# Substitutions in a Nanobody Against an FMN-Binding Domain-Containing Protein

The target is an FMN-binding domain-containing protein from Actinomycetes.

Target sequence: MTGDAVSTRYGDVQVQITVAGGKVTAATVTEVPWSDHKDQEINSRAVPILNDEAVSAQSSSIDMVSGATFTSEGYIQSLQSALDQAGL

Starting nanobody, numbered sequentially from its first residue: QVQLVESGGGLVQAGGSLRLSCAASGNNFIILAMGWYRQTPGSQRELVATIFAENGRFAGNTNYVDSVKGRFTISGDNAKNTVYLQMSSLKPEDTAVYYCNLFVKDLSRRRYYDYWGQGTQVTVSS

This is the structural model for those sequences.
Amino acid sequence: MTGDAVSTRYGDVQVQITVAGGKVTAATVTEVPWSDHKDQEINSRAVPILNDEAVSAQSSSIDMVSGATFTSEGYIQSLQSALDQAGL
Amino acid sequence: QVQLVESGGGLVQAGGSLRLSCAASGNNFIILAMGWYRQTPGSQRELVATIFAENGRFAGNTNYVDSVKGRFTISGDNAKNTVYLQMSSLKPEDTAVYYCNLFVKDLSRRRYYDYWGQGTQVTVSS
Repeated sequence: MTGDAVSTRYGDVQVQITVAGGKVTAATVTEVPWSDHKDQEINSRAVPILNDEAVSAQSSSIDMVSGATFTSEGYIQSLQSALDQAGL
Repeated sequence: QVQLVESGGGLVQAGGSLRLSCAASGNNFIILAMGWYRQTPGSQRELVATIFAENGRFAGNTNYVDSVKGRFTISGDNAKNTVYLQMSSLKPEDTAVYYCNLFVKDLSRRRYYDYWGQGTQVTVSS
């Protein structure tokens, strides 16, 4: 299931989840800001953390990543959209 | 407890190829990402390529800086906890020390950590 692409001031964030047996088994991004050195430094760390939290929490109620507020917010919204599409 | 073993650097002529490898070993961590960074004297270390893991396994989510897209490929071997950087069409401006990075969830400390390799020199002659 792929959530809606969510626009942030730095670019779009889009989350895809894998569901098996009514559980989220994996989370990944299909879109994330990556256009400059700052985006790459922030999101190379924030995305793996957010993916880990999404699977652990089994919901969009996950912690923001310090220093990555806009990415975290876009991630959470797209994740919620993906969960809604999966009926979770 | 974490060890990173880098290999594959060296001297190559412009247009040539090299393959870097970095093997991670140790316990009590979950791999979140691995990648390659490079640094020239007097500059900050810059990202080259990264591969994200899902549940501690490399799943093919790869990202590159623009200057290497189409020329470099990062890949992972889950059985060996090893990443590779296939470098093709090398240019003199690719000359740098290349560092392997391991980003983990440390289960003993319950924190996220970076580990860095010693660095390997890549020199591209014109």

No laboratory measurement stands behind this note: the structures and the verdicts on binding are computed alike.

## 1. Positions 32 and 114

The first candidate combines leucine 32 to arginine, in CDR1, with aspartate 114 to glutamate, in CDR3. In the starting design, the first reference, Leu32 packs against the target's Pro48 and Asp52, and Asp114 forms a salt bridge with the target's Arg45.

In our reading, the pair is predicted to be a large loss for binding, and the reference stands. The model finds no reliable placement, so the new contacts cannot be read. Arginine's charge may suit the nonpolar Pro48 poorly, but the two changes are not separated.

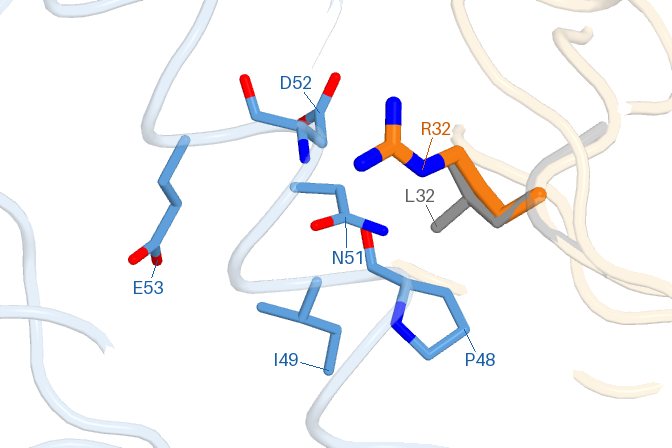
Close-up of leucine 32 to arginine, laid onto the earlier design's pose, with the old side chain gray, the new one orange and target residues, including Pro48 and Asp52, blue. Each close-up shows one of several predicted models, with close polar atoms joined by dashes; the text counts only contacts that most of the models share.

## 2. Positions 32, 54, 105 and 112

This candidate carries leucine 32 to lysine (CDR1), glutamate 54 to phenylalanine (CDR2), and lysine 105 to histidine and tyrosine 112 to tryptophan (both CDR3). In the reference, Leu32 is as before, Glu54 packs on the target's Ala26, Lys105 forms a salt bridge with Asp52, and Tyr112 packs on Ile49 and hydrogen-bonds to Asp52.

Under these four substitutions, the predicted affinity moves sharply downward, and none is kept. The pose is again unreliable. Tryptophan is larger than tyrosine and lacks its hydroxyl, one possible contributor among four.

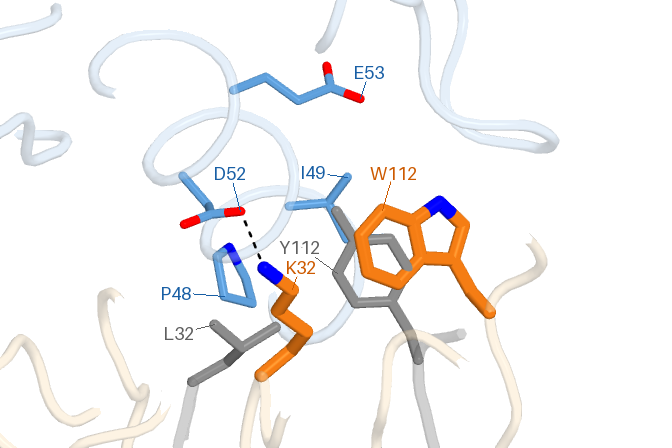
Close-up of tyrosine 112 to tryptophan and leucine 32 to lysine, with the target's Pro48, Ile49, Asp52 and Glu53.

## 3. Positions 103 and 113

Two neighbouring regions of CDR3 change: phenylalanine 103 to leucine and tyrosine 113 to glutamate. Phe103 packs on the target's Arg45, Pro48 and Ile49; Tyr113 has no steady contact with the target.

Introduced into the reference, the pair produces a predicted gain in binding to the target. Both substitutions are carried forward. Leu103 keeps all three of its predecessor's contacts, and Glu113 still meets nothing. Elsewhere, Tyr37 loses its hydrogen bond to Arg45 and Thr50 its packing on Trp34, so the contacts do not explain the gain.

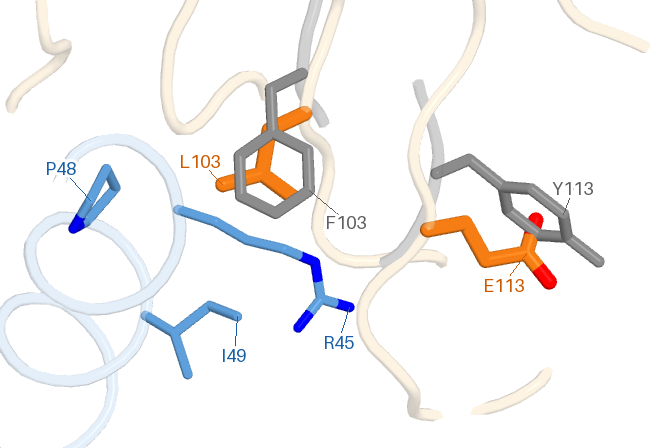
Close-up of phenylalanine 103 to leucine and tyrosine 113 to glutamate, with the target's Arg45, Pro48 and Ile49.

## 4. Positions 32, 52, 103 and 112

The substitutions are leucine 32 to glutamate, phenylalanine 52 to tyrosine (CDR2), leucine 103 to proline and tyrosine 112 to phenylalanine. In the new reference, Leu32 touches the target's Pro48, Ile49 and Asp52; Phe52 packs on Ser44, Val47 and Pro48; Leu103 keeps the contacts just described; and Tyr112 packs on Ile49, Asp52 and Glu53 and hydrogen-bonds to Asp52.

Predicted affinity for the target after these changes is greatly reduced, and the reference is retained. No dependable pose emerges. Phenylalanine cannot replace the hydrogen bond of tyrosine's hydroxyl, which may be part of the cost.

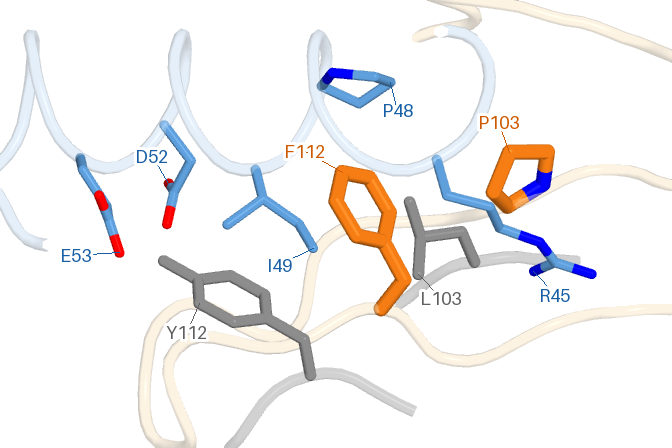
Close-up of tyrosine 112 to phenylalanine and leucine 103 to proline, with the target's Arg45, Pro48, Ile49, Asp52 and Glu53.

## 5. Positions 32 and 50

Here leucine 32 becomes threonine, and threonine 50, in CDR2, becomes tyrosine. Leu32 packs on the target's Pro48, Ile49 and Asp52, while Thr50 makes only light contact with Trp34 and Ser44.

The predicted outcome of this pair for engagement of the target is a large loss; neither substitution is kept. The new contacts are too uncertain to describe. Threonine is smaller and more polar than leucine, so it may cover Pro48 and Ile49 less well, although tyrosine 50 could also contribute.

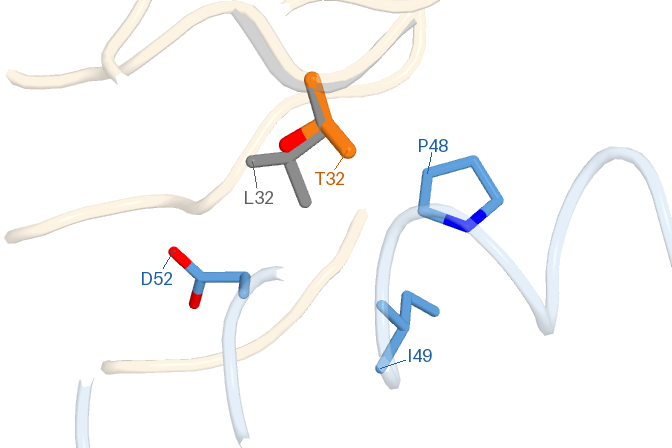
Close-up of leucine 32 to threonine, laid onto the earlier design's pose, with the target's Pro48, Ile49 and Asp52.

## 6. Positions 54 and 103

This candidate shortens two side chains: glutamate 54 to aspartate and leucine 103 to alanine. Glu54 packs on the target's Ala26, and Leu103 on Arg45, Pro48 and Ile49.

Set against the reference, the double variant is predicted to be a far weaker binder of the target, and the reference is unchanged. Its pose cannot be trusted. Alanine offers much less nonpolar surface than leucine, a plausible but unisolated cause.

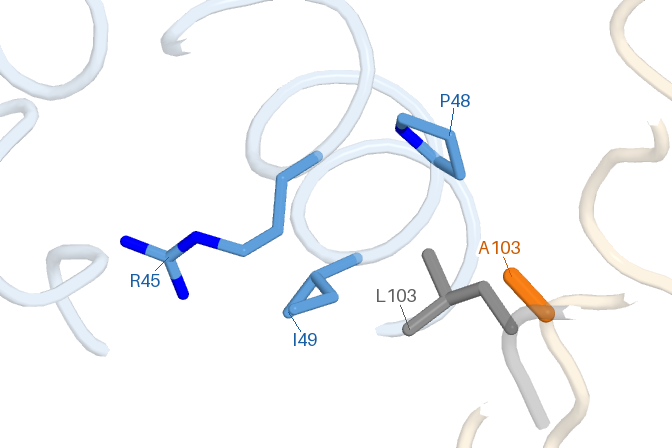
Close-up of leucine 103 to alanine, with the target's Arg45, Pro48 and Ile49.

## 7. Positions 32 and 103

Leucine 32 to isoleucine is paired with leucine 103 to glutamate. Both leucines pack on the target's Pro48 and Ile49; Leu32 also reaches Asp52, and Leu103 reaches Arg45.

We read this pair as a large predicted loss for binding, and both leucines stay. The interface is not confidently resolved. Glutamate's charge may sit poorly against Pro48 and Ile49, but the part played by isoleucine is unknown.

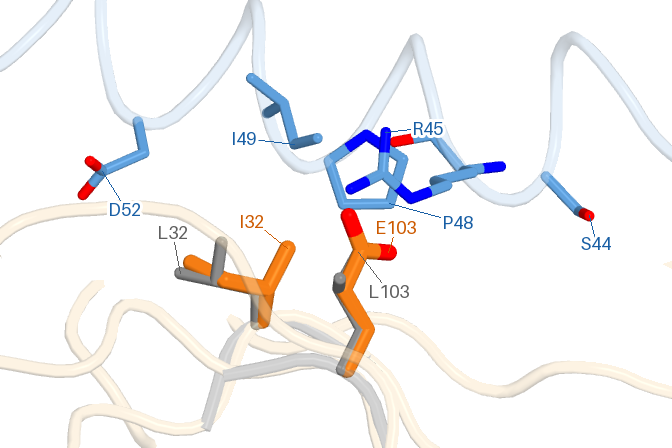
Close-up of leucine 103 to glutamate and leucine 32 to isoleucine, laid onto the earlier design's pose, with target residues including Arg45, Pro48, Ile49 and Asp52.

## 8. Positions 32 and 112

The substitutions are leucine 32 to phenylalanine and tyrosine 112 to aspartate. Leu32 packs on the target's Pro48, Ile49 and Asp52; Tyr112 packs on Ile49, Asp52 and Glu53 and hydrogen-bonds to Asp52.

With both in place, predicted affinity falls steeply, and the reference remains. The model offers no secure pose. Aspartate 112 would bring negative charge towards the acidic Asp52 and Glu53, so repulsion is a reasonable inference, though not a tested one.

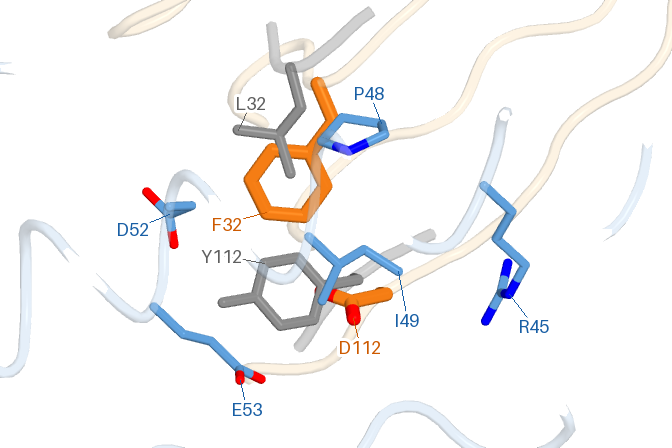
Close-up of leucine 32 to phenylalanine and tyrosine 112 to aspartate, with target residues including Pro48, Ile49, Asp52 and Glu53.

## 9. Positions 30 and 52

Isoleucine 30 to arginine, in CDR1, accompanies phenylalanine 52 to glutamate, in CDR2. Ile30 has no steady contact with the target, whereas Phe52 packs on Ser44, Val47 and Pro48.

Introduced into the reference, the two produce a predicted gain in binding, and both are carried forward. Arg30 now forms a salt bridge with the target's Asp52, while Glu52 retains only Pro48. Asn61 also hydrogen-bonds to the backbone of Val29, but Lys105 no longer packs on Asp52. The new pairing of opposite charges may help; the contributions remain unseparated.

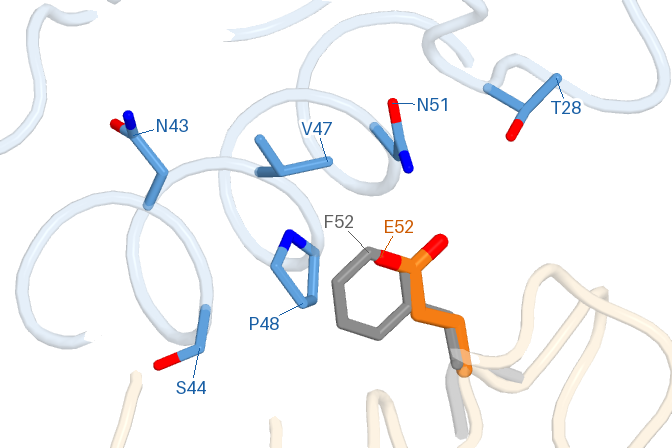
Close-up of phenylalanine 52 to glutamate, with target residues including Ser44, Val47, Pro48 and Asn51.

## 10. Positions 29, 54, 104 and 111

Four substitutions enter together: phenylalanine 29 to tyrosine (CDR1), glutamate 54 to isoleucine (CDR2), and valine 104 to leucine and arginine 111 to glutamate (both CDR3). Only Glu54 meets the target, with a light touch on Ala26.

Predicted affinity for the target after these changes is improved, and all four join the reference. Ile54 packs more firmly on Ala26; the other three new residues make no steady contact. Elsewhere, Asn61 loses its hydrogen bond to Thr28. A nonpolar side chain plausibly suits alanine better than a charged one, but the gain belongs to the group.

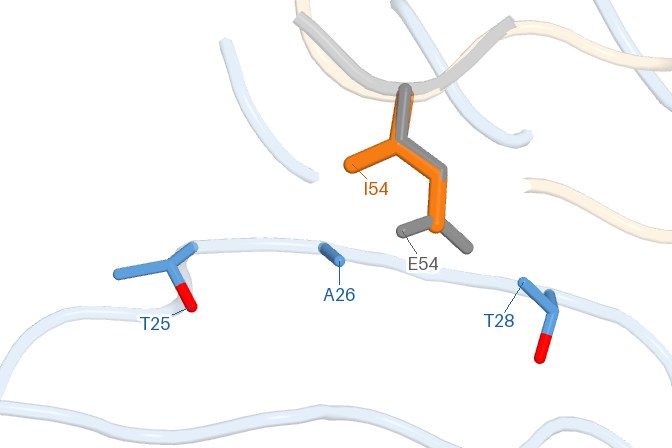
Close-up of glutamate 54 to isoleucine, with the target's Thr25, Ala26 and Thr28.

## 11. Positions 52 and 111

Glutamate 52 to glutamine is combined with glutamate 111 to arginine, which restores the starting residue at 111. Glu52 packs on the target's Pro48; Glu111 has no steady contact.

The predicted outcome for engagement of the target is a large loss, so both glutamates remain. Yet Gln52 keeps Pro48 and adds a hydrogen bond to Asn51, while Arg111 meets nothing. The contacts do not explain the drop.

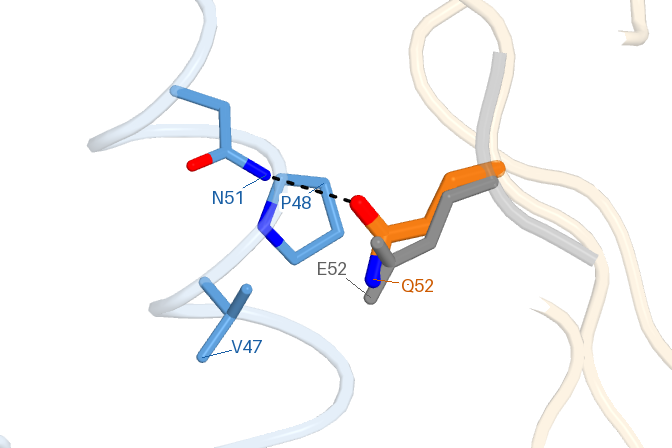
Close-up of glutamate 52 to glutamine, with the target's Val47, Pro48 and Asn51.

## 12. Positions 32 and 103

Leucine 32 to tyrosine and leucine 103 to serine alter the two leucines that pack on the target's Pro48 and Ile49. Leu32 additionally touches Asp52, and Leu103 touches Arg45.

Against the reference, this variant is predicted to be a much weaker binder, and it is set aside. Its contacts cannot be read with confidence. Both replacements are more polar than leucine, which may weaken the nonpolar packing.

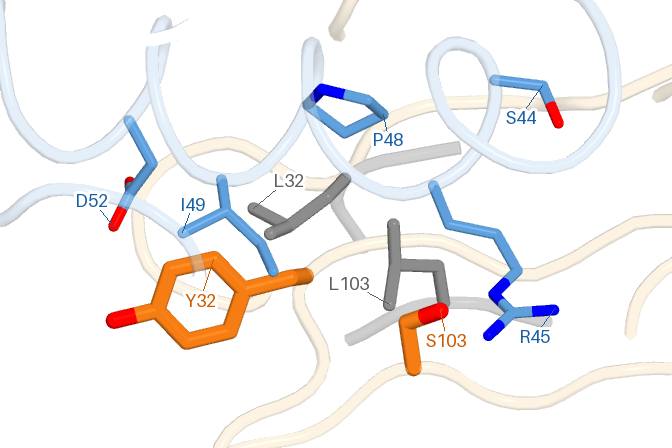
Close-up of leucine 32 to tyrosine and leucine 103 to serine, with target residues including Arg45, Pro48, Ile49 and Asp52.

## 13. Positions 30, 32, 103 and 114

This candidate has arginine 30 to phenylalanine, leucine 32 to tyrosine, leucine 103 to aspartate and aspartate 114 to serine. Arg30 and Asp114 form salt bridges with the target's Asp52 and Arg45, respectively; the two leucines pack as in the previous candidate's reference.

We take the combination as a large predicted loss for binding, and nothing is carried forward. No firm pose results. Replacing nonpolar leucine 103 with a charged residue may contribute, but four simultaneous changes hide the cause.

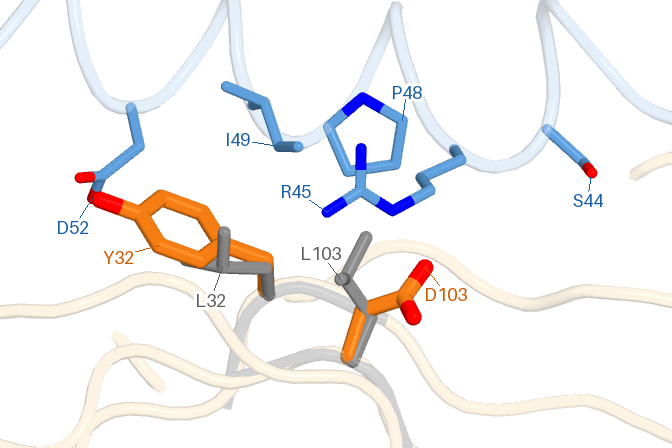
Close-up of leucine 103 to aspartate and leucine 32 to tyrosine, laid onto the earlier design's pose, with target residues including Arg45, Pro48, Ile49 and Asp52.

## 14. Positions 54 and 112

Two alanines are introduced: isoleucine 54 to alanine and tyrosine 112 to alanine. Ile54 packs on the target's Ala26; Tyr112 packs on Ile49, Asp52 and Glu53 and hydrogen-bonds to Asp52.

Under this pair, predicted affinity moves plainly downward, and the reference holds. Ala54 only grazes Ala26, and Ala112 keeps Ile49 alone. Leu32 loses Pro48 and Leu103 loses Ile49, despite a new hydrogen bond from Asn61 to Thr28 and a salt bridge from Lys105 to Asp52. The likely reason is lost side-chain surface, shared between the two positions.

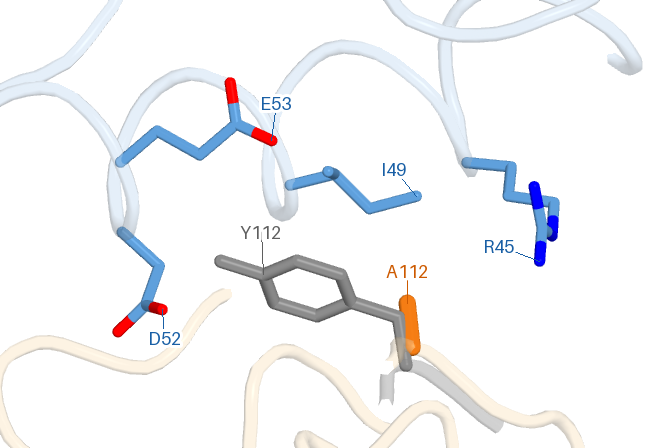
Close-up of tyrosine 112 to alanine, with the target's Arg45, Ile49, Asp52 and Glu53.

## 15. Positions 54 and 114

Isoleucine 54 to threonine is joined by aspartate 114 to valine. Ile54 packs on the target's Ala26, and Asp114 forms a salt bridge with Arg45.

Introduced into the reference, the pair produces a plain predicted loss in binding, and neither is kept. Thr54 still packs on Ala26, but Val114 has no steady contact. Threonine's greater polarity may suit Ala26 less well; whether that or the missing salt bridge matters more is unresolved.

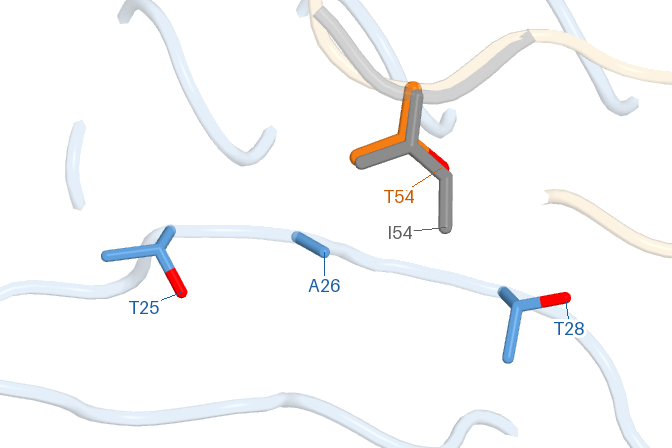
Close-up of isoleucine 54 to threonine, with the target's Thr25, Ala26 and Thr28.

## 16. Positions 28 and 113

The changes are asparagine 28 to aspartate, in CDR1, and glutamate 113 to aspartate, in CDR3. Neither original residue has a steady contact with the target.

Predicted affinity for the target after both substitutions is essentially unchanged, and the reference is kept. Neither aspartate gains a steady contact, which fits the small effect.

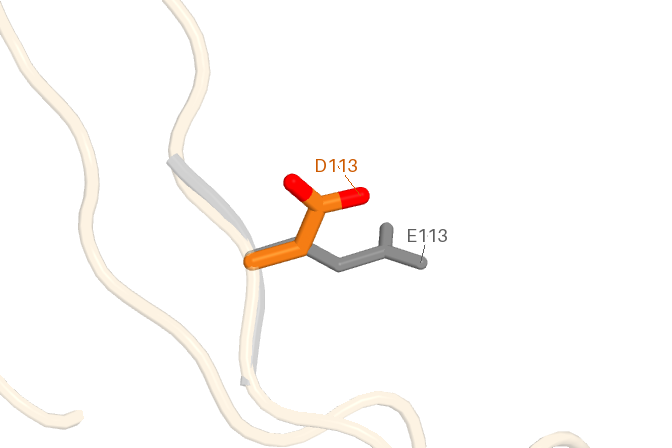
Close-up of glutamate 113 to aspartate, with no target residue close enough to be drawn.

## 17. Positions 32, 50, 52 and 114

The four substitutions are leucine 32 to phenylalanine, threonine 50 to arginine, glutamate 52 to leucine and aspartate 114 to glutamate. Leu32 packs on the target's Pro48, Ile49 and Asp52; Thr50 lightly touches Ser44; Glu52 packs on Pro48; and Asp114 forms a salt bridge with Arg45.

The predicted outcome for engagement of the target is a large loss, and the reference is retained. Without a credible pose, neither the new contacts nor the responsible substitution can be identified.

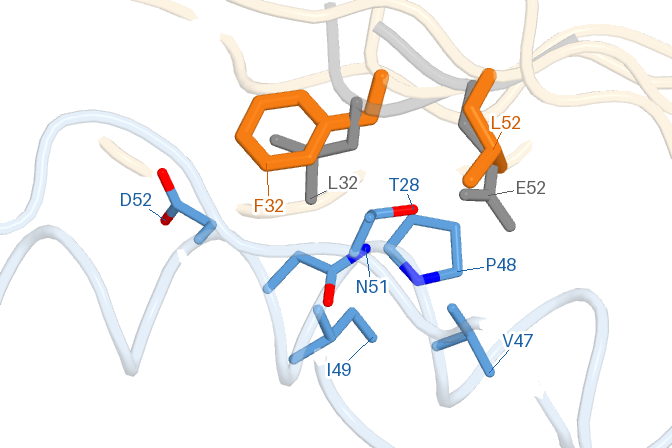
Close-up of leucine 32 to phenylalanine and glutamate 52 to leucine, with target residues including Val47, Pro48, Ile49 and Asp52.

## 18. Positions 30 and 114

Arginine 30 to isoleucine, which restores the starting residue, is paired with aspartate 114 to serine. The originals form salt bridges with the target's Asp52 and Arg45, respectively.

Set against the reference, this variant is predicted to be an approximately equivalent binder of the target, and it is not carried forward. Both new residues lack steady contacts, and Glu52 loses Pro48. Lys105, however, forms a salt bridge with Asp52, which may compensate for the loss of Arg30.

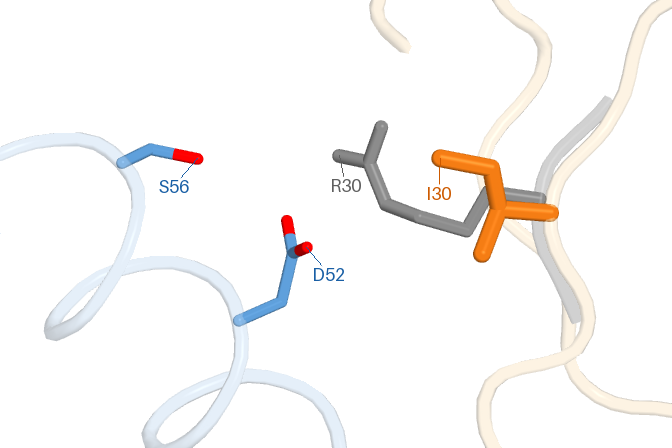
Close-up of arginine 30 to isoleucine, with the target's Asp52 and Ser56.

## Overall best design

The best design is the reference established by candidate 10, predicted to be far better than the start. It carries eight substitutions: phenylalanine 29 to tyrosine, isoleucine 30 to arginine, phenylalanine 52 to glutamate, glutamate 54 to isoleucine, phenylalanine 103 to leucine, valine 104 to leucine, arginine 111 to glutamate and tyrosine 113 to glutamate.

Final nanobody sequence: QVQLVESGGGLVQAGGSLRLSCAASGNNYRILAMGWYRQTPGSQRELVATIEAINGRFAGNTNYVDSVKGRFTISGDNAKNTVYLQMSSLKPEDTAVYYCNLLLKDLSRREYEDYWGQGTQVTVSS

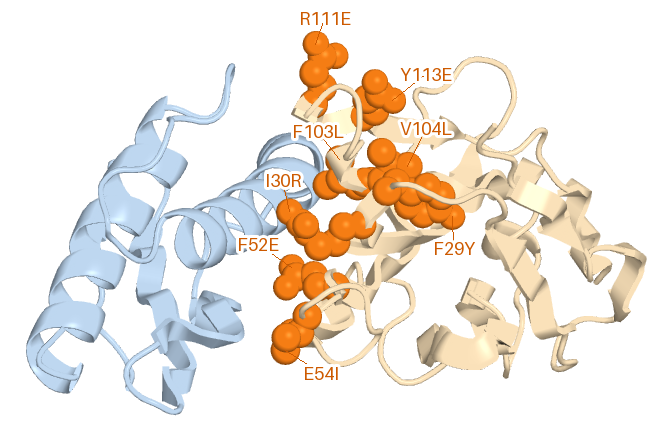
The whole final complex, with the target pale blue, the binder pale orange and the side chains that differ from the start shown as orange spheres.

## What this target wants from a binder

The predictions favor leucine at binder positions 32 and 103, packed against the target's Pro48 and Ile49. Every replacement of Leu32 accompanies a large predicted loss, even isoleucine and phenylalanine, so nonpolar character alone may not suffice. At 103, leucine arrives with a gain, while proline, alanine, serine and acidic residues accompany large losses. None of these effects is isolated.

Tyrosine is favored at 112, where it both packs and hydrogen-bonds to Asp52; tryptophan, phenylalanine, aspartate and alanine all appear in weaker combinations. Isoleucine is favored at 54 beside Ala26, over the smaller alanine and more polar threonine, again with other changes present. Glutamate at 52 belongs to a gaining pair, and its replacement by glutamine or leucine coincides with large losses that the contacts do not explain.

Charge pairing looks useful but replaceable. Arg30 can meet Asp52, yet losing it together with Asp114's bridge to Arg45 leaves the prediction about level, perhaps because Lys105 steps in. Positions 28 and 113 tolerate aspartate. The framework contacts of Leu47, Asn63 and Tyr64 with Trp34, and of Asn61 with Val29, are never tested directly and are prudent to preserve.

The main things to avoid are polar or charged replacements for the two leucines, loss of Tyr112, and trimming of Ile54.